The starting design was a 125-residue nanobody directed against a gammaproteobacterial chorismate mutase. It sat on a helical face of the enzyme, held mostly through CDR3, with CDR1 and CDR2 alongside. All structures and changes in binding described here were computed, and none was measured at the bench.

Target sequence: MPYKLYTVVLLLAAATFSATATSVSSPSIGNLINERLSWMKDVAGYKAQHHQAIEDLQQENKVLESTITDADSLGLKGESVRPFIQAQMDAAKAIQYRYRADWLAAPETDWQPRPLQDVRTQIGQLSARILQSVAARLKSGQPLTEQDRKAFMHAVQQKNLHEQDKNKIWETIKGISLKD

Starting nanobody: QVQLVESGGGVVQTGDSLMLSCTVSGHIPDFHALGWFRQTPRKQREFVAAIYDVSDKTIYGNSVKGRFTVSRDNAKNMVYLRMNSLKPEDTAVYFCAVRLFFAGALYDEDYVDYWGQGTQVTVSS

Backbone model:
């Protein structure tokens, strides 16, 4: 599968520096994951238009190895991220399969996926920001709480995403660790 | 548009050192690895080295680890490959390359988002 089917550009994050008193709130881990998952309808649409399978295990394994290396570059223990990346890939595939099933009975002929280049860029940048946010939380030393779980479950809301998909993502965040 | 232009190739002898440069024009999207691939006379394209924009972390292919160093100068928009202890098997066309994060395998040429034109390095015995 050519990588150009997954071309990616653009997330706007406006951060202004003030030398004193004012902090800019970062998007939550849940909000970032939700935003990333919001692009899965576009991925499903592209694959449907090009008659491409949703699952490609060889490709997914290559992406997983690369993602582990990318996570190391962000200060995370790359192998600790593997279950989390797998859970996100599984949730993304589940959304895509469910859209493909929906479209059998009710095609969305008036809808077009966003441009593939934008889709790939957003997915890549959001993936990096998700891992940066996890790293920042771990560096803070503050453990994840039940309140954090509730906030995550509230923030992650997508059509064709089920509670058990979200639960798997949440449980795997807890297994992520910093590099020694 | 992103453009990558390599320079510094040439003919050297076994054991020599050589430094390749890559001039970057345009804006590369945040969260990327910038580095080098090479294409040998046997037509295999092989990952050589890369440096991440976020952390300056470097990654090397097994065949060059310990001999090659990748580095980056953001003020000059340059990436470099310093090649020490060159061997005849290092003879190749060297390409500057960019891969965005999470686009695909770092070592896989199919997931490179921007390519340079290439510069020839020939190591005579």
């Amino acid at each position: 599968m050519p990588y150009k089917l997954y071309t990616v550009v653009l997330l706007l994050a406006a951060a202004t520096f003030s030398a004193t008193a004012t902090s800019v709130s970062s998007p939550s881990i849940g909000n970032l994951i939700n935003e990333r998952l919001s692009w899965m309808k576009d991925v499903a649409g592209y694959k449907a238009q090009h008659h491409q399978a949703i699952e490609d295990l060889q490709q997914e394994n290559k992406v997983l190895e690369s993602t582990i290396t990318d996570a190391d570059s962000l200060g995370l223990k790359g192998e600790s991220v593997r279950p989390f990346i797998q859970a996100q890939m599984d949730a993304a595939k589940a959304i895509q399969y469910r859209y493909r099933a929906d479209w059998l009975a009710a095609p969305e002929t008036d809808w077009q996926p966003r441009p593939l280049q934008d889709v790939r860029t957003q997915i890549g940048q959001l993936s990096a920001r998700i891992l940066q946010s996890v790293a920042a939380r771990l560096k803070s030393g503050q453990p994840l709480t039940e309140q954090d779980r509730k906030a995550f479950m509230h923030a992650v809301q997508q059509k064709n995403l089920h509670e058990q998909d979200k639960n798997k993502i949440w449980e795997t965040i807890k297994g992520i660790s910093l590099k020694d | 548009q992103v453009q990558l232009v390599e320079s510094g190739g040439g003919v050297v002898q076994t054991g020599d050192s050589l430094m390749l440069s890559c001039t970057v024009s345009g804006h590369i999207p945040d969260f990327h690895a910038l580095g080098w691939f090479r294409q040998t006379p046997r037509k295999q394209r092989e990952f050589v080295a890369a440096i991440y924009d976020v952390s300056d972390k470097t990654i090397y292919g097994n065949s060059v680890k310990g001999r090659f160093t990748v580095s980056r100068d953001n003020a000059k928009n340059m990436v470099y490959l310093r090649m020490n202890s060159l061997k005849p098997e290092d003879t190749a066309v060297y390409f500057c390359a960019v891969r965005l994060f999470f686009a695909g395998a770092l070592y896989d040429e199919d997931y490179v988002d921007y390519w340079g034109q290439g510069t020839q390095v020939t190591v005579s015995s």

Residues were numbered sequentially along each chain, without an antibody numbering scheme. In CDR3, Phe102 lay among the target's Thr67, Asp70, Gly124, Ser127, Ala128 and Leu131, while Arg99 and Asp113 formed salt bridges with the target's Asp70 and Arg120, respectively. Each mutant was made from, and compared with, the best design so far, termed the parent sequence.

By the model's reckoning, the S55D mutant was a stronger binder than the starting design. In CDR2, Ser55 had only rested against the target's Ser73, whereas aspartate also formed a hydrogen bond with it, as suits a carboxylate beside a hydroxyl. The pose shifted as well, bringing the binder's Lys57 and Phe101 onto Ser73, so the gain may have had several sources. S55D was carried forward.

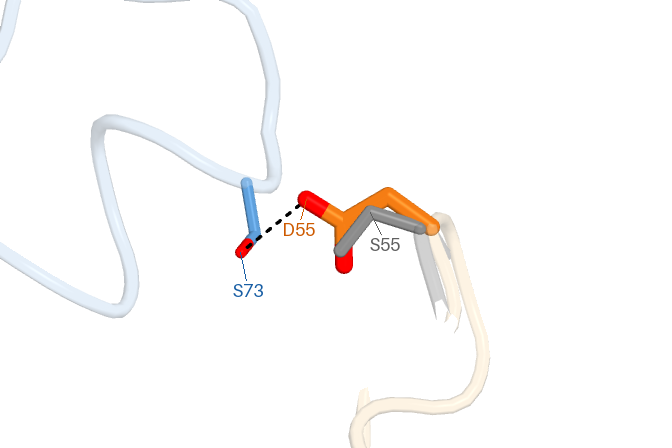
S55D beside target Ser73, with the old binder laid onto the new pose (old side chain gray, new side chain orange, target residues blue). Throughout, dashed lines are the polar contacts of just the one model drawn; the discussion ignores those that don't recur across predictions.

Together, D55Y, L106E and Y111F greatly loosened the predicted hold on the target. In the parent sequence, Asp55 had bonded to the target's Ser73, the Leu106 backbone had bonded to Ser66, and Tyr111 had grazed Gln59 and Arg120. The mutant could not be placed reliably, and no single mutation could be blamed.

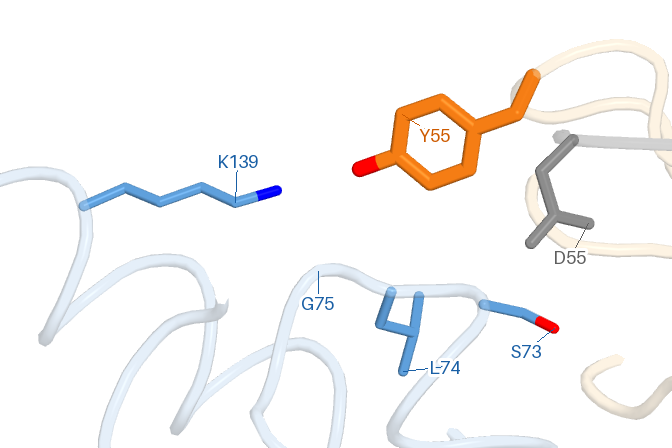
D55Y with target Ser73, Leu74, Gly75 and Lys139.

The predicted affinity conferred by V54P and F101M exceeded that of the parent sequence. Val54 had lain against the target's Ser73, but proline met Leu74, a better match for a nonpolar ring. Met101 kept the phenylalanine's contacts with Asp70 and Leu74 and gave up Ser73. As the pose adjusted, the binder's Phe31 gained contact with Ala128, while Asp55 and Lys57 lost their hydrogen bonds to Ser73. Better nonpolar packing may have outweighed those losses. Both mutations were retained.

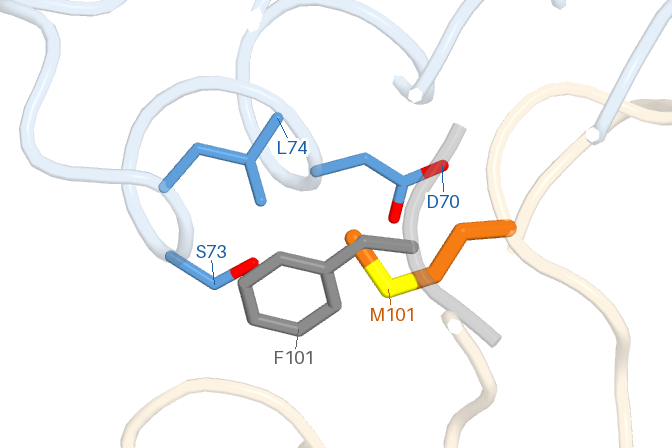
F101M with target Asp70, Ser73 and Leu74.

With F102N, modelled binding deteriorated sharply. Phe102 had packed against the target's Thr67, Asp70, Ala71, Leu74, Ser127, Ala128 and Leu131, with a backbone hydrogen bond to Asp70. A small polar amide probably could not fill this largely nonpolar hollow, and no dependable pose emerged.

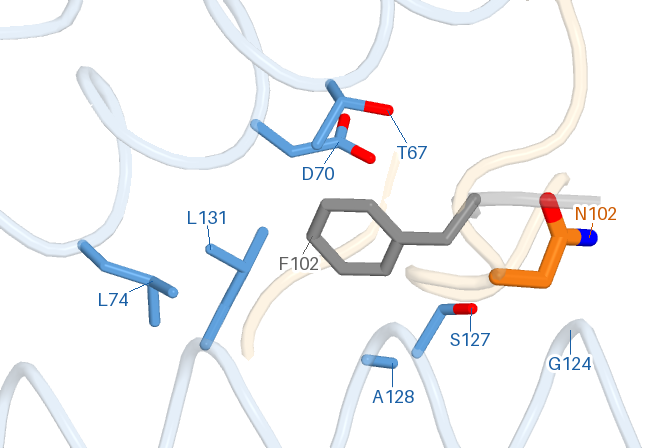
F102N among target Thr67, Asp70, Leu74, Gly124, Ser127, Ala128 and Leu131.

The I59V mutant was computed to be a weaker binder than the parent sequence. Ile59, in CDR2, had made no consistent contact, and valine only brushed the target's Thr69. The binder's Asp55 now lay near the target's Asp72, so repulsion between like charges may have contributed.

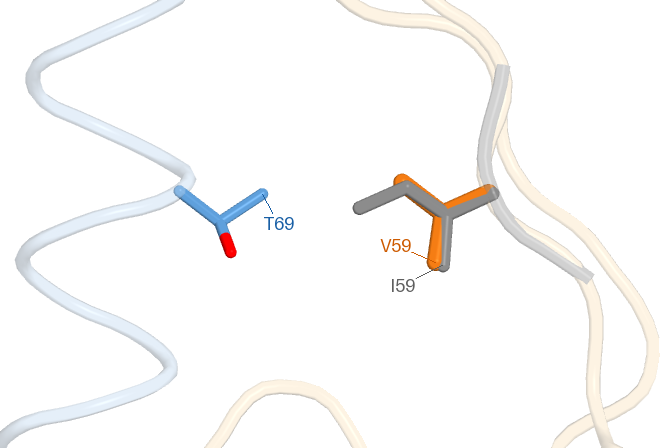
I59V near target Thr69, with the old binder laid onto the new pose.

R99S left the binder with a much looser predicted grip. Arg99 had formed a salt bridge with the target's Asp70, and serine has neither the reach nor the charge to replace it. The model found no convincing pose, suggesting that this pairing anchored CDR3.

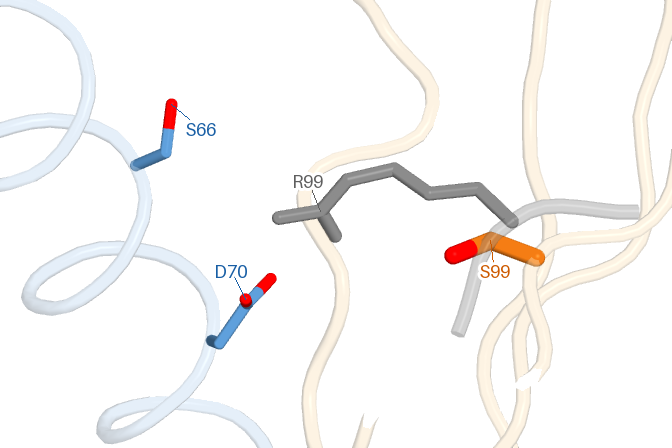
R99S near target Ser66 and Asp70, with the mutant laid onto the parent sequence's pose.

The expected affinity of the P29R, D30E and P54R mutant trailed far behind that of the parent sequence. In CDR1, Pro29 had just reached the target's Gln125 and Asp30 had no regular partner, while Pro54 in CDR2 had packed against Leu74. Placement became uncertain. Replacing two prolines with long, charged side chains may have relaxed both loops and spoiled the Leu74 contact, although the effects were not separated.

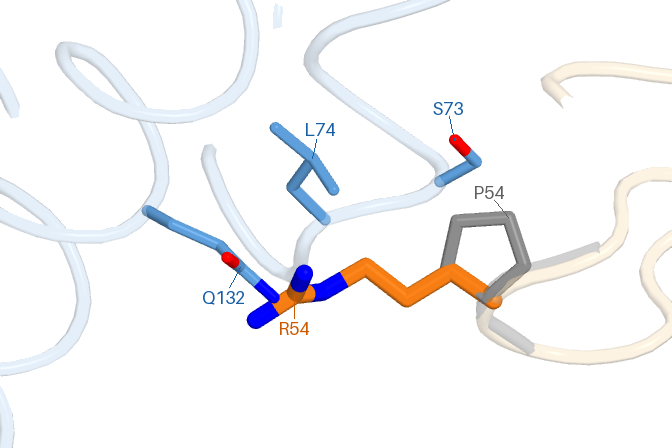
P54R near target Ser73, Leu74 and Gln132, with the mutant laid onto the parent sequence's pose.

Predicted binding fell steeply with F31L. The ring of Phe31 had spanned the target's Leu74, Ala128 and Gln132. Leucine is also hydrophobic, yet it yielded no reliable pose, which suggested that the size or flatness of the ring mattered here.

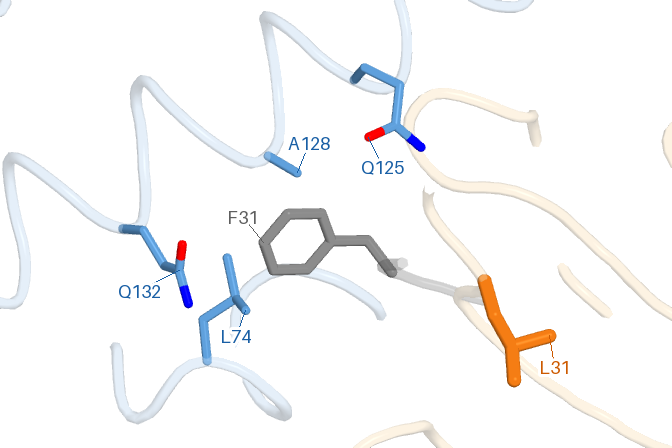
F31L near target Leu74, Gln125, Ala128 and Gln132, with the mutant laid onto the parent sequence's pose.

According to the model, Y52D made a far weaker binder. Tyr52, in CDR2, had covered the target's Thr69, Asp70 and Ser73 and formed a hydrogen bond with Asp70. The mutant did not settle into a credible pose, plausibly because it set a negative charge beside Asp70.

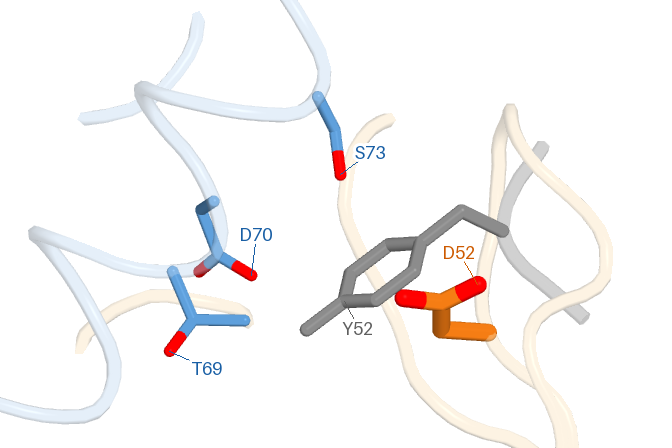
Y52D with target Thr69, Asp70 and Ser73.

A33T tightened the computed hold on the target. Neither alanine nor threonine at this CDR1 position touched the target consistently, so the contacts did not explain the gain. An effect on loop shape was possible. The mutation joined the parent sequence.

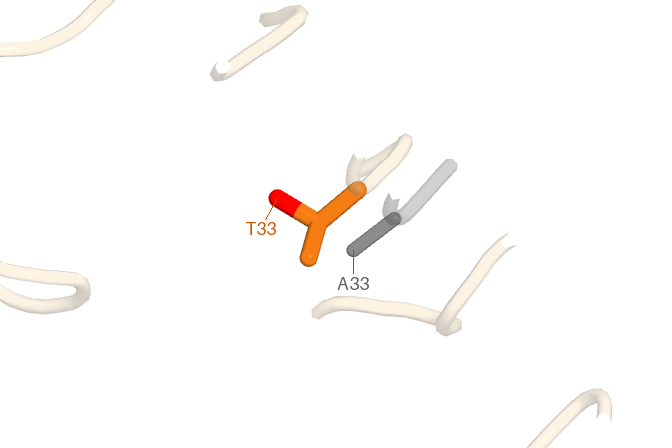
A33T, with no target residue close enough to be drawn.

With Y52H and I59T, predicted affinity lay well below that of the parent sequence. Histidine only skimmed the target's Thr69, Asp70 and Ser73 and lacked the tyrosine's hydrogen bond. Ile59 had by now packed against Thr69, which threonine scarcely reached. The pose shifted, and although Asp55 regained its bond to Ser73, the binder lost the Pro54 contact with Leu74, the Lys57 bond to the Thr69 backbone and the Asp113 salt bridge with Arg120. The disturbance thus extended into CDR3.

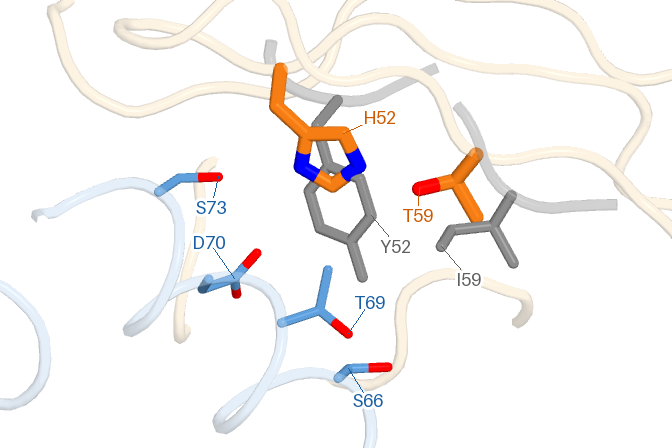
Y52H and I59T with target Ser66, Thr69, Asp70 and Ser73.

Modelled binding declined with L106T and Y111L, both in CDR3. Thr106 preserved the hydrogen bond to the target's Ser66, which came from the backbone. Tyr111 had packed against and bonded to Gln59, whereas leucine made only glancing contact with Gln59 and Arg120. The binder also moved, and Lys57 lost its bond to Thr69. Removal of the ring was a plausible, though untested, cause.

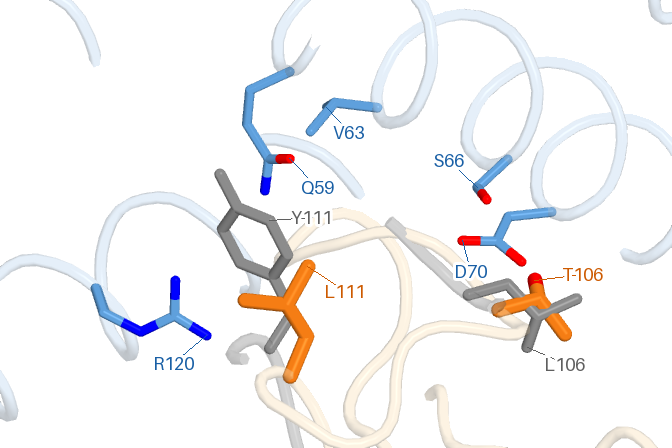
L106T and Y111L with target Gln59, Val63, Ser66, Asp70 and Arg120.

The L100V and Y111L mutant was predicted to bind far more weakly than the parent sequence, and its pose was unresolved. It again lacked the tyrosine that engaged the target's Gln59. Leu100 had no steady partner, but the larger decline hinted that it helped to shape CDR3.

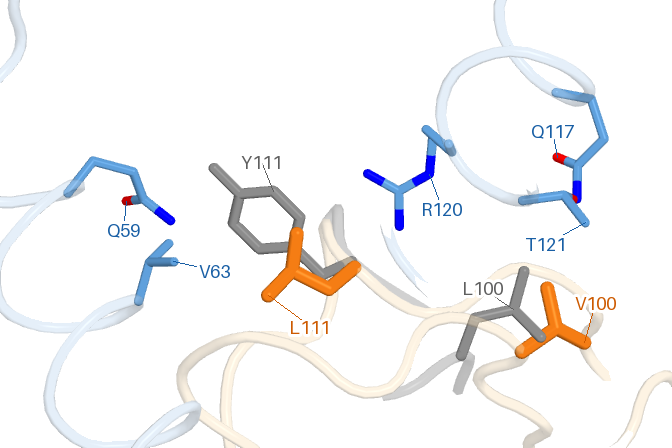
L100V and Y111L near target Gln59, Val63, Gln117, Arg120 and Thr121, with the mutant laid onto the parent sequence's pose.

In combination, Y52V, A103V and Y111F strengthened the modelled hold. Ala103 had touched the target's Arg120, and the larger valine also reached Ile123 and bonded to Arg120 through its backbone. Phe111 gave up the hydrogen bond to Gln59 but packed against both Gln59 and Val63. Val52 retained only a faint contact with Ser73, so tyrosine was dispensable in this setting.

Elsewhere, the binder gained a salt bridge from Asp108 to Lys62 and hydrogen bonds from the Asp30 backbone to Gln125 and from Asp55 to Ser73. Its Lys57 released Thr69 and Asp72, and Phe102 left Ala71. Broader CDR3 packing may have compensated, though no mutation could be credited alone. All three were kept.

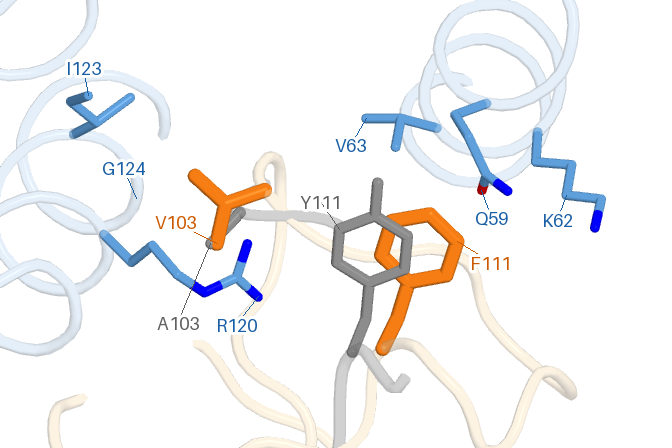
A103V and Y111F with target Gln59, Lys62, Val63, Arg120, Ile123 and Gly124.

The affinity computed for L106A with Y114R fell far short of that of the parent sequence. Ala106 kept the backbone bond to the target's Ser66, but Arg114 lost the tyrosine's packing against Gln117. Although the binder's Phe111 gained contact with Arg120, Val103 lost its Arg120 hydrogen bond and Ile123 contact, and Asp108 parted from Lys62. Either mutation may have unsettled CDR3.

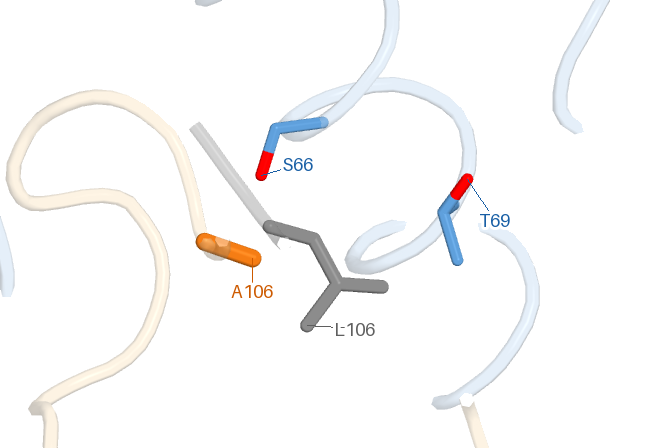
L106A with target Ser66 and Thr69.

Predicted binding worsened greatly with R99Y and D113S, and no trustworthy pose remained. Arg99 had paired with the target's Asp70, while Asp113 had paired with Arg120 and bonded to Gln117. Neutral replacements could form neither salt bridge, a likely cause given the earlier R99S result.

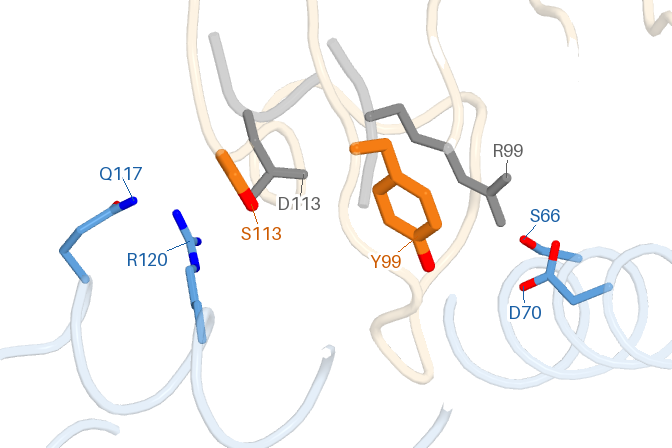
R99Y and D113S with target Ser66, Asp70, Gln117 and Arg120.

The best design overall carried A33T, Y52V, V54P, S55D, F101M, A103V and Y111F. It was predicted to bind far better than the starting design, through a confidently modelled interface.

Final nanobody: QVQLVESGGGVVQTGDSLMLSCTVSGHIPDFHTLGWFRQTPRKQREFVAAIVDPDDKTIYGNSVKGRFTVSRDNAKNMVYLRMNSLKPEDTAVYFCAVRLMFVGALYDEDFVDYWGQGTQVTVSS

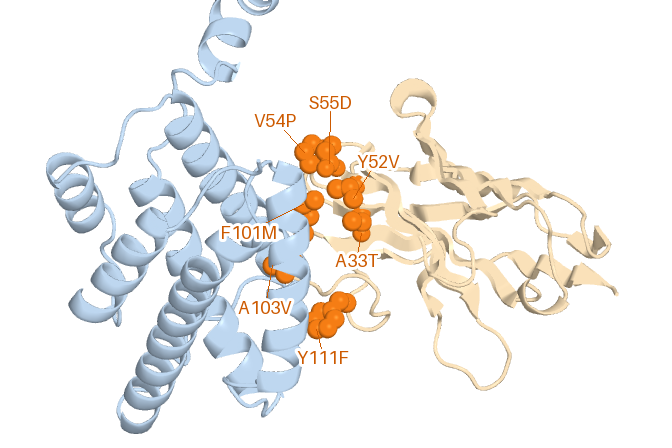
The final complex, with the target pale blue, the binder pale orange and side chains that differ from the start as orange spheres.

For this target, the predictions favored a binder with an aromatic ring at position 102, in the hollow by the target's Leu74, Ala128 and Leu131, another at position 31, and arginine at position 99 opposite Asp70. Single mutations gave these positions the clearest support, along with aspartate at 55 beside Ser73 and, for unexplained reasons, threonine at 33. Combined mutations were consistent with nonpolar side chains at 54 and 101 near Leu74, valine at 103 against Ile123, rings at 111 and 114, and aspartate at 113 opposite Arg120. The predictions disfavored shrinking the rings at 31 and 102, removing Arg99, shortening Ile59 or placing an acidic side chain at 52, next to the target's Asp70.